# Antibody Fv design against a Bacillaceae helix-turn-helix protein

The target is a helix-turn-helix domain-containing protein from Bacillaceae, and the sequence shown may be one domain of it.

Target sequence: MTKFVFANVDELREFMDKEVITTSEAIEIIGCSRQNLKQLVDHKTLNPIKSTNRDRLFLRKDIEGYKKKR

Starting antibody Fv: VH: EVQLVESGGGLVQPGGSLRLSCAASGLTVSDYSMRWVRQAPGKGLEWVSLINIVGQIFYADSVKGRFIISRHNSKNILYLQMNSLRAEDTAVYFCARAGRYLALDVWGQGTAVTVSA VL: DIQLTQSPSFLSASVGDRVTITCRASQGIEKDLAWYQQKPGRAPKLLIYAASKLQSGVPSRFSGSGSGTVFTLTISSLQPEDFATYYCQQSYSDHTTFGQGTKLEIK

The two are predicted to dock like this:
Amino acid sequence: MTKFVFANVDELREFMDKEVITTSEAIEIIGCSRQNLKQLVDHKTLNPIKSTNRDRLFLRKDIEGYKKKR
Amino acid sequence: EVQLVESGGGLVQPGGSLRLSCAASGLTVSDYSMRWVRQAPGKGLEWVSLINIVGQIFYADSVKGRFIISRHNSKNILYLQMNSLRAEDTAVYFCARAGRYLALDVWGQGTAVTVSA
Amino acid sequence: DIQLTQSPSFLSASVGDRVTITCRASQGIEKDLAWYQQKPGRAPKLLIYAASKLQSGVPSRFSGSGSGTVFTLTISSLQPEDFATYYCQQSYSDHTTFGQGTKLEIK
Repeated sequence: MTKFVFANVDELREFMDKEVITTSEAIEIIGCSRQNLKQLVDHKTLNPIKSTNRDRLFLRKDIEGYKKKR
Repeated sequence: EVQLVESGGGLVQPGGSLRLSCAASGLTVSDYSMRWVRQAPGKGLEWVSLINIVGQIFYADSVKGRFIISRHNSKNILYLQMNSLRAEDTAVYFCARAGRYLALDVWGQGTAVTVSA
Repeated sequence: DIQLTQSPSFLSASVGDRVTITCRASQGIEKDLAWYQQKPGRAPKLLIYAASKLQSGVPSRFSGSGSGTVFTLTISSLQPEDFATYYCQQSYSDHTTFGQGTKLEIK
């Protein structure tokens, strides 16, 4: 299990800005369709760190790691 | 300068085969989702096939089982192998690169394929 | 597959006119829609991506709007070089489809 430790809220904000990406950013990195990315999440090939009814948030490293396995 | 140049089109009989090439310069083919798009004379644009960055491949139903998209990464070439050709495959074939939001921001000028007895 | 229907299929207009073309998707595609211009004998040229974002080098008289199932392309003041055929395309699915096209001719 990967642990993240933040000394203060500003470190958390910087992490969110740089290391957490939206669905739209993820599909640009992978080069797959939005529909295909949804299937990857549904089959647990990719696991968002937060999901809402309208979007998913991913760790950049998870998306870049998936891209590199190709 | 980013460029895509198609070649390999020509006249072929029904049931025949033809391989189209798309040579890329100023971009690396494996870094992008790549497309083949065709246009029959006097008709609109029709997507034919794609290969994405992670190597997944998709085909239009009209060509599935007959056409094979591939790429040669060291030569920086995208291919379309067309088998069992039919008259309705007659078109100009374009190679295109998917950029931001998978919009096709770079196109070749096309290569013409005529399938006629 | 997701069908895209453009309206009108044919449009006659004069230089200086404001022109609007509509693209309707058979299901929701969010903002995964692009617009292309094609002149006879030429490759298509990307105008608009992500429904509303102007591609670099495209004149600002072109604009796009919409989300979900209904999208528009607008040319605010038609120029002689804008007489062409216009296509929408969705990239929401892997079976990425085009609209049937809208031919814009000079009156």

The site spans the end of one helix (Ile27 to Ile30), a short loop (Gly31 to Ser33) and the start of the next helix, from Arg34. Beside it lie Tyr66, Lys67 and Arg70 at the C-terminus. At the start, VH meets the first helix, the loop and the C-terminus, while VL covers Ser33 to Gln35.

Numbering runs sequentially along each chain and follows no antibody scheme. Binder residues are marked VH or VL, and unmarked residues belong to the target. All structures and binding effects here are model predictions, which experiments might not bear out. Each mutant is built on, and compared with, the best design so far, called the working design.

## 1. VH Ser33Asn

VH Ser33, in CDR-H1, only grazes Gly31 in the target's loop. The mutant ranks lower and is dropped. The model cannot place it reliably, so the cause is uncertain; the larger amide may not fit among its present neighbours.

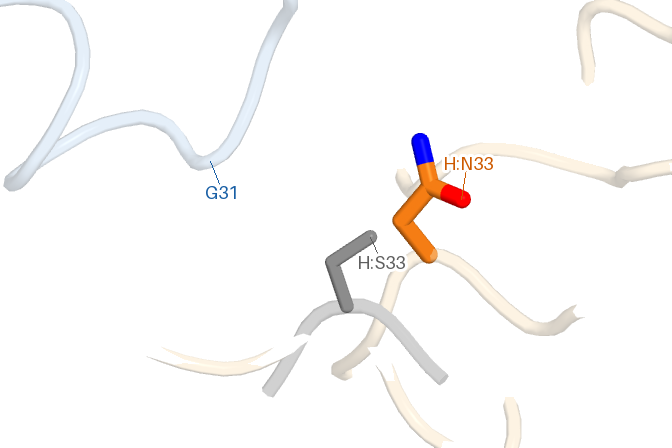
VH Ser33Asn beside Gly31, with the old side chain in gray, the new one in orange and the target in blue. Here and below, any dashes link polar atoms that lie close in one sampled model; the discussion ignores those that don't recur across predictions.

## 2. VH Asn52Asp + VL Asp32Ser

VH Asn52, in CDR-H2, brushes Gly31 and Cys32, while VL Asp32, in CDR-L1, forms a salt bridge with Arg34. The pair is predicted to be very damaging and is not kept. No dependable binding geometry emerges. Serine cannot supply a salt bridge, which may matter, but the new charge in VH could also contribute.

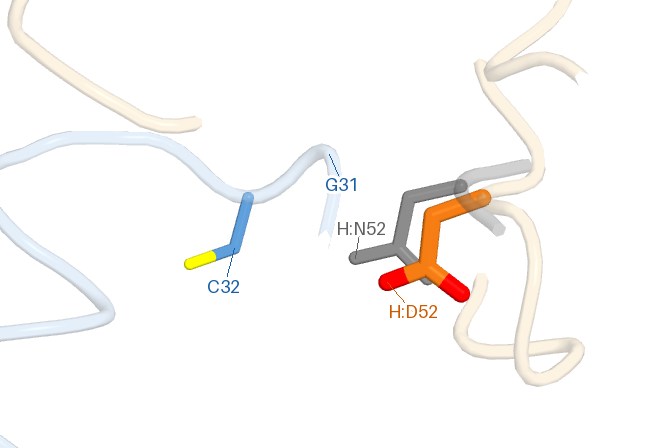
VH Asn52Asp near Gly31 and Cys32, with the mutant laid onto the earlier design's pose.

## 3. VL Tyr92Gly

VL Tyr92, in CDR-L3, lies against Arg34 and Gln35 and hydrogen-bonds to both, backbone to backbone. By the model, the mutant is far less likely to bind, and tyrosine stays. The mutant's placement is uncertain. Glycine could in principle make the same backbone bonds, so the lost ring surface or a floppier loop is a likelier cause.

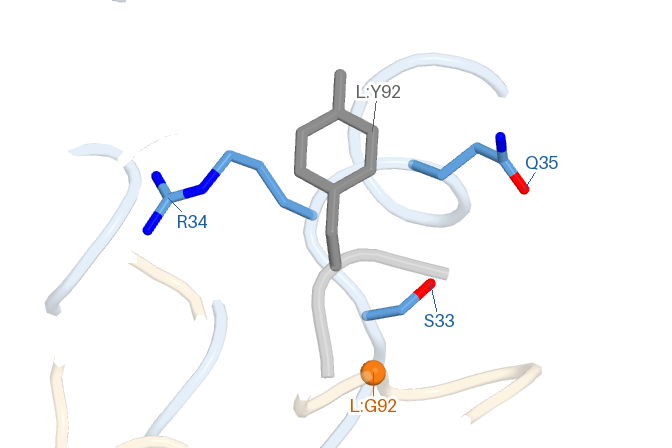
VL Tyr92Gly, overlaid on the earlier design's pose, with Ser33, Arg34 and Gln35.

## 4. VL Glu30Phe

VL Glu30, in CDR-L1, rests against Arg34 and forms a salt bridge with it. The mutant is expected to be a weaker binder and is set aside. Its contacts cannot be read reliably. An aromatic ring can stack on arginine, but here that seems a poor substitute for an opposite charge.

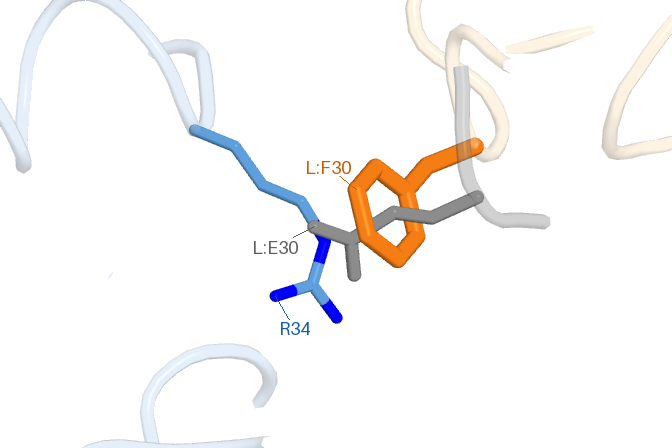
VL Glu30Phe next to Arg34.

## 5. VH Ile53Gln

VH Ile53, in CDR-H2, sits against Ile30, Gly31 and Lys67. The mutation is predicted to be advantageous, and the mutant becomes the working design.

VH Gln53 still touches Ile30 and Lys67 and adds a hydrogen bond to the backbone of Glu28. Nearby, VH Gln56 gains one to Asn36. The end of a helix exposes backbone carbonyls, which probably suits a residue able to hydrogen-bond there.

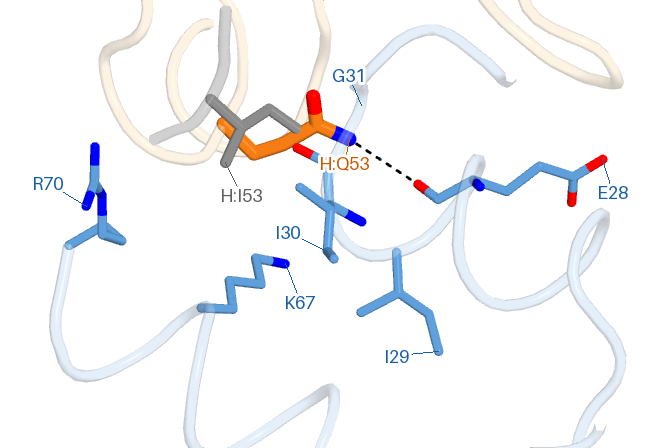
VH Ile53Gln with Glu28 to Gly31, Lys67 and Arg70.

## 6. VH Arg100Asn + VH Tyr101Arg + VL Tyr92Phe

In CDR-H3, VH Arg100 skims Glu28, and VH Tyr101 now touches Ser24 and bonds to Glu28 through its own backbone. VL Tyr92 holds Arg34 and Gln35. The mutant ranks far lower and is discarded. With no trustworthy model of the complex, the shifted positive charge, the lost VH ring and the missing VL hydroxyl all remain possible causes.

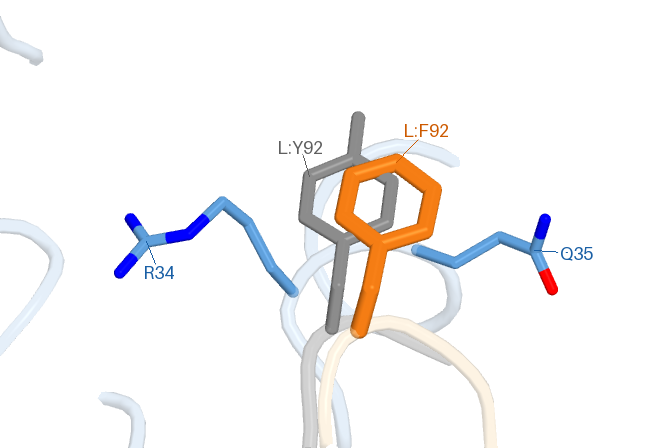
VL Tyr92Phe beside Arg34 and Gln35.

## 7. VH Val54Asp + VH Gln56Ser + VL Tyr92Leu

VH Val54, in CDR-H2, nestles among Ile30, Tyr66, Lys67 and Arg70. VH Gln56 hydrogen-bonds to Asn36, and VL Tyr92 lies along Arg34 and Gln35. This combination is predicted to bind much more weakly, so the working design stands.

The model finds no convincing placement. Aspartate may be costly to bury against Ile30 and Tyr66, serine may fall short of Asn36, and leucine lacks the ring; these effects cannot be separated.

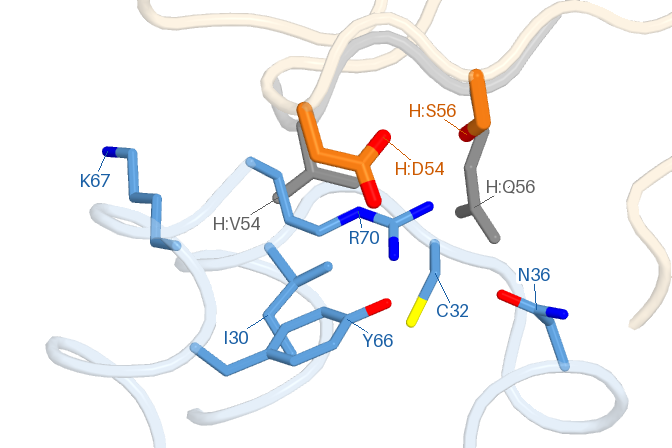
VH Val54Asp + VH Gln56Ser on the earlier design's pose, with Ile30, Cys32, Asn36, Tyr66, Lys67 and Arg70.

## 8. VH Gln53Ala + VL Ser91Gly + VL His95Leu

VH Gln53 bonds to the Glu28 backbone and touches Ile30 and Lys67. In CDR-L3, VL Ser91 grazes Ser33 and Arg34, and VL His95 has no consistent target contact. The model rates the mutant far less likely to bind, and it is dropped. Its binding geometry is unresolved. Alanine cannot make the side-chain hydrogen bond, but the VL mutations could equally have disturbed CDR-L3.

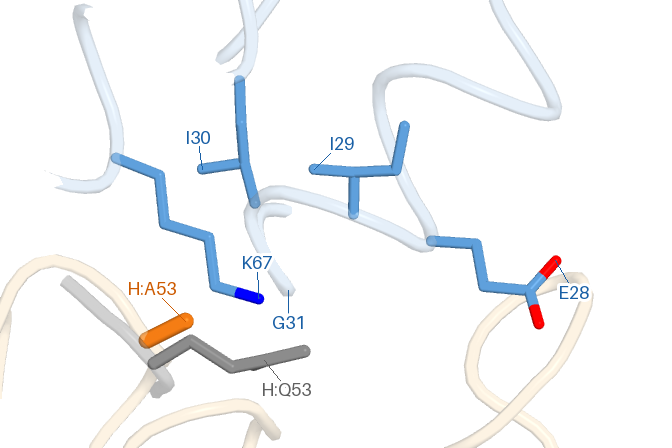
VH Gln53Ala with Glu28 to Gly31 and Lys67.

## 9. VH Val54Ile + VH Tyr101Gly

VH Val54 contacts Ile30, Tyr66, Lys67 and Arg70, while VH Tyr101 touches Ser24 and makes its backbone bond to Glu28. The mutant is expected to be a stronger binder and takes over as the working design.

VH Ile54 keeps the same neighbours, and its backbone gains a hydrogen bond to Arg70. VH Gly101 retains the bond to Glu28, which needs no side chain. Isoleucine may fill the hydrophobic patch more fully, or glycine may let CDR-H3 settle; neither is tested alone.

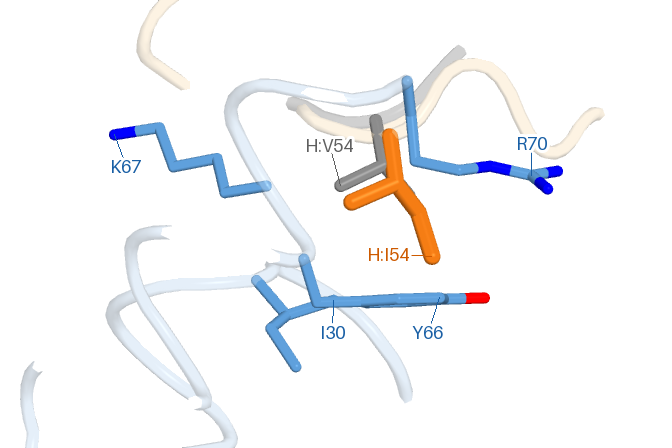
VH Val54Ile among Ile30, Tyr66, Lys67 and Arg70.

## 10. VH Ser33Asn + VH Ile54Asn

VH Ser33 now rests on Gly31, and VH Ile54 occupies the patch formed by Ile30, Tyr66, Lys67 and Arg70. Together the mutations are predicted to be severely damaging, and neither is carried forward.

VH Asn33 hydrogen-bonds to the Gly31 backbone, but VH Asn54 only brushes Ile30, Tyr66 and Lys67, and VH Gln56 loses its bond to Asn36. Looser packing is a plausible cause, although VH Ser33Asn also ranked lower by itself.

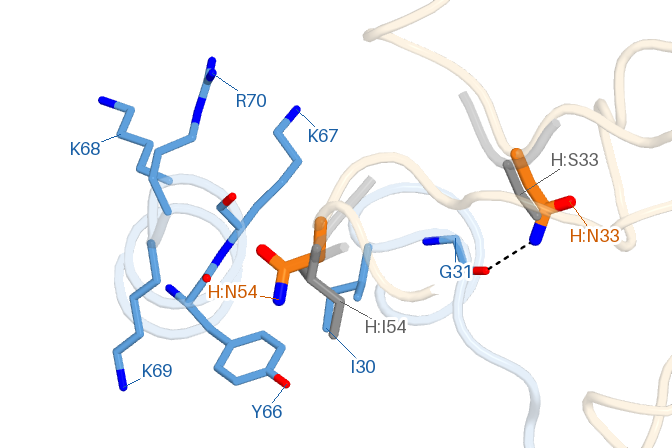
VH Ile54Asn + VH Ser33Asn with Ile30, Gly31 and Tyr66 to Arg70.

## 11. VL Tyr92Ile

Besides holding Arg34 and Gln35, VL Tyr92 now hydrogen-bonds to Lys38. The mutant ranks lower, so tyrosine is retained.

VL Ile92 still touches Arg34 and pairs with the Gln35 backbone, and its own backbone bonds to Ser33. VH Asn52 gains a bond to the Gly31 backbone. However, the Lys38 bond and the backbone pairing with Arg34 disappear, and VL Glu30 loses its packing against Arg34 and a salt bridge to Lys38. Tyrosine's reach seems to help organise this corner.

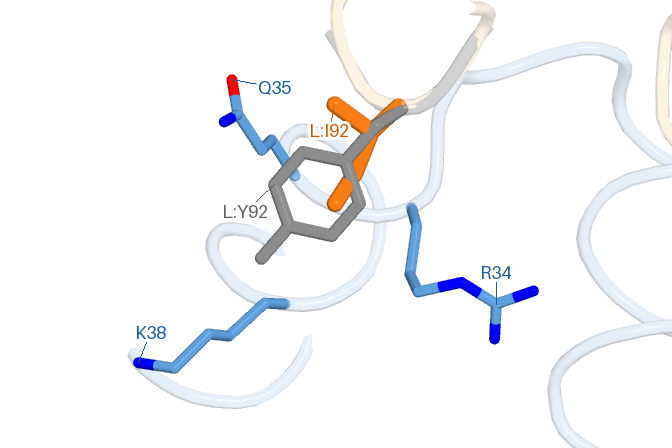
VL Tyr92Ile with Arg34, Gln35 and Lys38.

## 12. VH Leu102Ile + VL Glu30Asp + VL Ser91Lys

VH Leu102, in CDR-H3, lies against Ile27 and Gly31. VL Glu30 forms salt bridges with Arg34 and Lys38, and VL Ser91 skims Ser33 and Arg34. The mutant is predicted to bind far more weakly and is not adopted.

VH Ile102 adds contact with Glu28, the shorter VL Asp30 bridges only to Arg34, and VL Lys91 stays marginal. Hydrogen bonds are lost from VH Gln53 to the Glu28 backbone, VL Tyr92 to Lys38, and VL Asp94 to the Ser33 backbone. This suggests a shifted interface, with no single mutation clearly responsible.

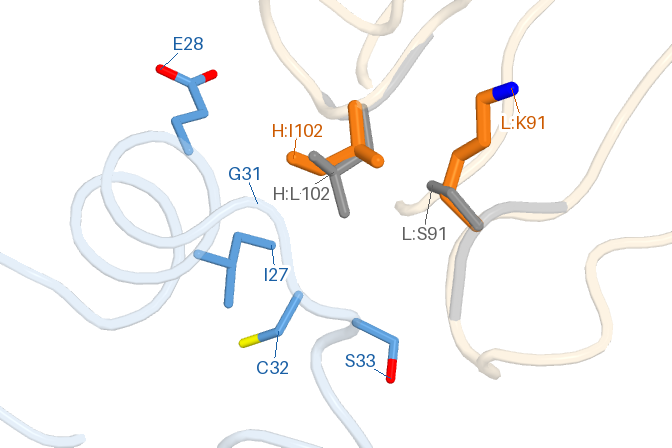
VH Leu102Ile + VL Ser91Lys with Ile27, Glu28 and Gly31 to Ser33.

## 13. VL Ser91Thr + VL Tyr92Leu

VL Ser91 lightly touches Ser33 and Arg34, while VL Tyr92 engages Arg34, Gln35 and Lys38. The mutant is expected to be a much weaker binder and is dropped. It cannot be docked with confidence. Leucine has no hydroxyl to offer Lys38, and threonine's extra methyl may crowd the loop; either or both could matter.

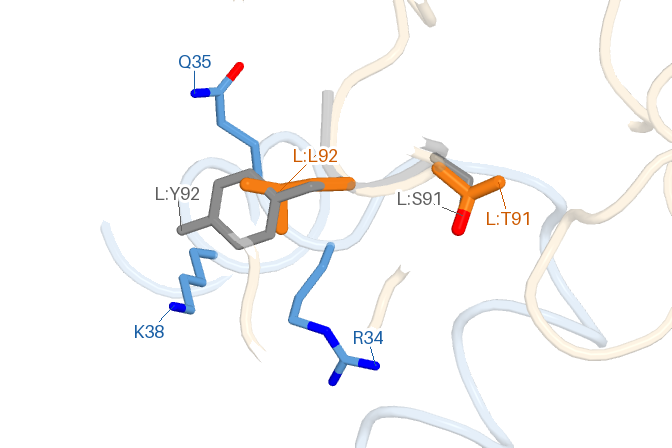
VL Tyr92Leu + VL Ser91Thr, superimposed on the earlier design's pose, with Arg34, Gln35 and Lys38.

## 14. VL Asp32Glu + VL Ser93Gly

VL Asp32 sits against Arg34 in a salt bridge, and VL Ser93 brushes Ser33 and Gln35. This pair ranks far lower, leaving the working design unchanged. No reliable arrangement is found. Since the charge is preserved, glutamate's extra length or glycine's flexibility in CDR-L3 may be at fault.

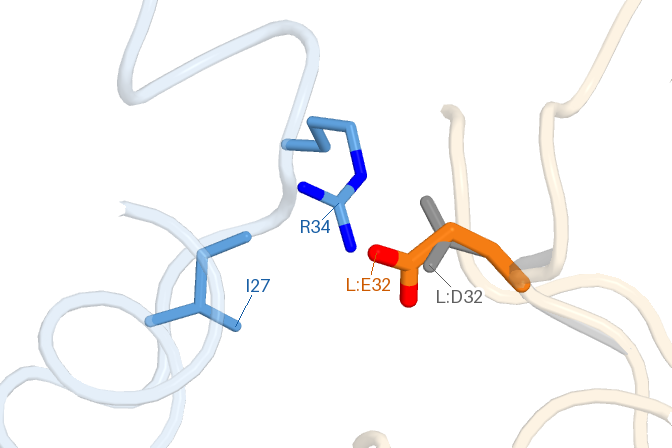
VL Asp32Glu near Ile27 and Arg34, with the mutant laid onto the earlier design's pose.

## 15. VL Asp94Tyr

VL Asp94, in CDR-L3, hydrogen-bonds to both the side chain and the backbone of Ser33. The model makes this mutant much less likely to bind, and aspartate stays. The complex is too uncertain to give new contacts. A compact carboxylate suits the hydrogen-bond donors just before a helix, and a bulky ring probably cannot take its place.

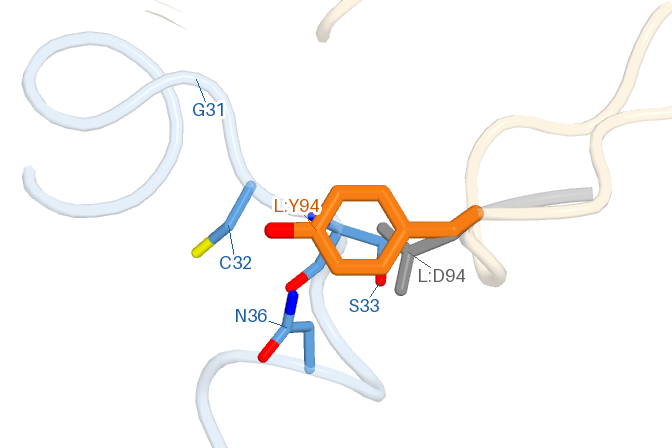
VL Asp94Tyr, overlaid on the earlier design's pose, with Gly31 to Ser33 and Asn36.

## 16. VH Asp31Tyr + VH Ser33Asn + VH Gln53Gly

VH Asp31, in CDR-H1, grazes Lys67, and VH Ser33 rests on Gly31. VH Gln53 now bonds to the backbone from Glu28 to Ile30 and touches Ile30 and Lys67. The mutant is predicted to bind more tightly and becomes the working design.

VH Tyr31 lies against Lys67 and bonds to it through its own backbone. VH Asn33 and the backbone of VH Gly53 both hydrogen-bond to the Gly31 backbone. VH Leu102 gains contact with Cys32, while VH Asn52 loses its packing against Gly31 and VL Asp94 its bond to the Ser33 backbone.

Both earlier mutants with VH Asn33 ranked lower, so context appears to matter. Glycine may make room for the asparagine while tyrosine takes over at Lys67, but no mutant isolates these contributions.

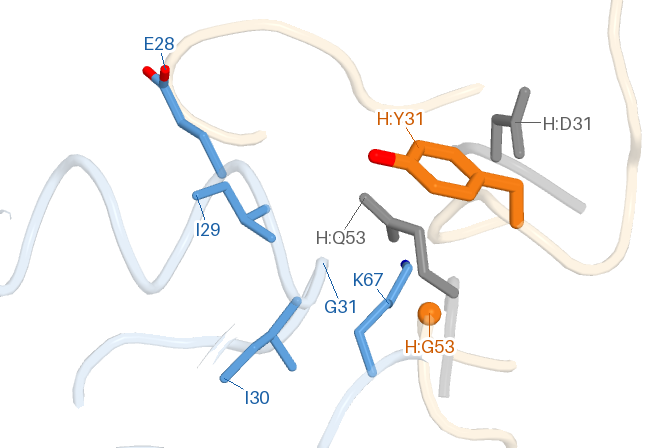
VH Gln53Gly + VH Asp31Tyr with Glu28 to Gly31 and Lys67.

## 17. VH Leu102Tyr

VH Leu102 fits against Ile27, Gly31 and Cys32. Tyrosine here is predicted to be highly damaging and is not kept. The model gives no settled placement; the long, rigid ring is probably too large for a spot so close to the target's backbone.

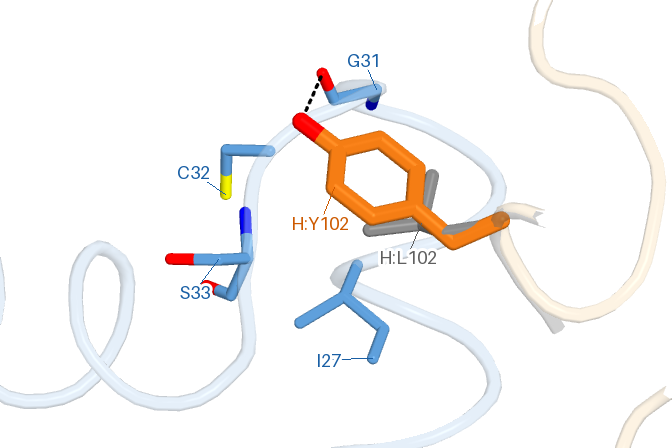
VH Leu102Tyr with Ile27 and Gly31 to Ser33.

## 18. VL Ser91Lys

VL Ser91 makes only glancing contact with Ser33 and Arg34. The mutant ranks far lower, and serine remains. VL Lys91 touches the same residues just as lightly, so the contacts do not explain the result. A long, positive side chain might strain the loop or repel Arg34.

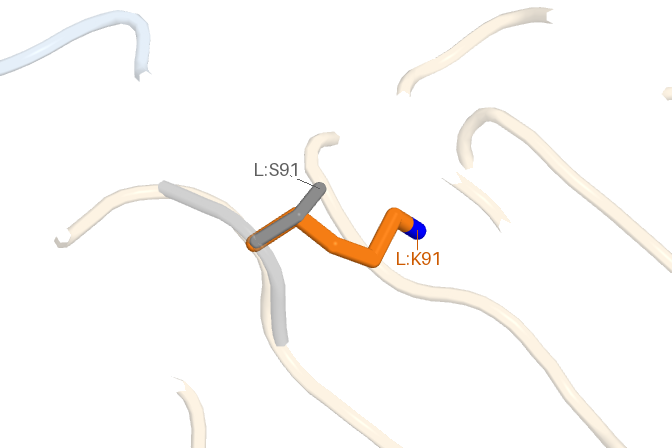
VL Ser91Lys, with no target residue close enough to be drawn.

## The final design

The best design overall is mutant 16, which ranks far higher than the start and has a confidently predicted interface. It carries VH Asp31Tyr + VH Ser33Asn + VH Ile53Gly + VH Val54Ile + VH Tyr101Gly, with VL unchanged.

Final sequence: VH: EVQLVESGGGLVQPGGSLRLSCAASGLTVSYYNMRWVRQAPGKGLEWVSLINGIGQIFYADSVKGRFIISRHNSKNILYLQMNSLRAEDTAVYFCARAGRGLALDVWGQGTAVTVSA VL: DIQLTQSPSFLSASVGDRVTITCRASQGIEKDLAWYQQKPGRAPKLLIYAASKLQSGVPSRFSGSGSGTVFTLTISSLQPEDFATYYCQQSYSDHTTFGQGTKLEIK

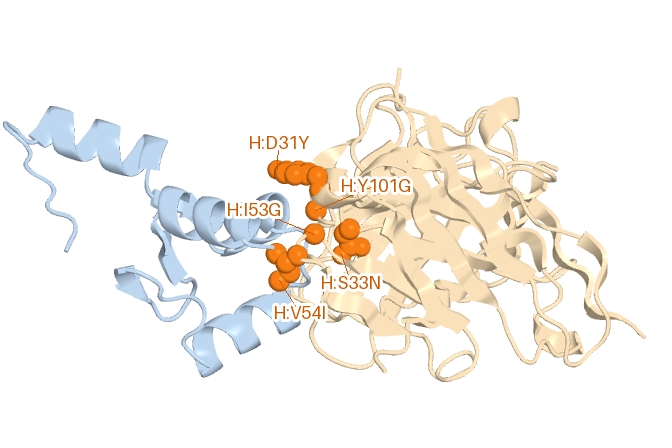
The final complex, with the target in pale blue, the binder in pale orange and side chains that differ from the start as orange spheres.

## What this target wants from a binder

The predictions favor hydrogen bonds to the exposed backbone around Gly31, supplied by VH Asn33 and VH Gly53 in a combination that includes VH Tyr31 against Lys67. Aliphatic side chains flank them: VH Ile54 against Ile30, Tyr66 and Arg70, and VH Leu102 against Ile27, Gly31 and Cys32. Glu28 meets VH Arg100 and the backbone of VH Gly101, and Asn36 bonds to VH Gln56.

From VL, the predictions favor acidic residues, with VL Glu30 and VL Asp32 paired to Arg34 and VL Asp94 bonded to Ser33 and Asn36. They also favor VL Tyr92, whose side chain covers Arg34 while its backbone pairs with Arg34 and Gln35.

They argue against aromatic rings at VL 30, VL 94 and VH 102, glycine or aliphatic residues at VL 92, and lysine at VL 91, however slight that position's contacts look. Polar residues at VH 54 and changes to VL Asp32 also look unfavorable, though these are tested only in combinations.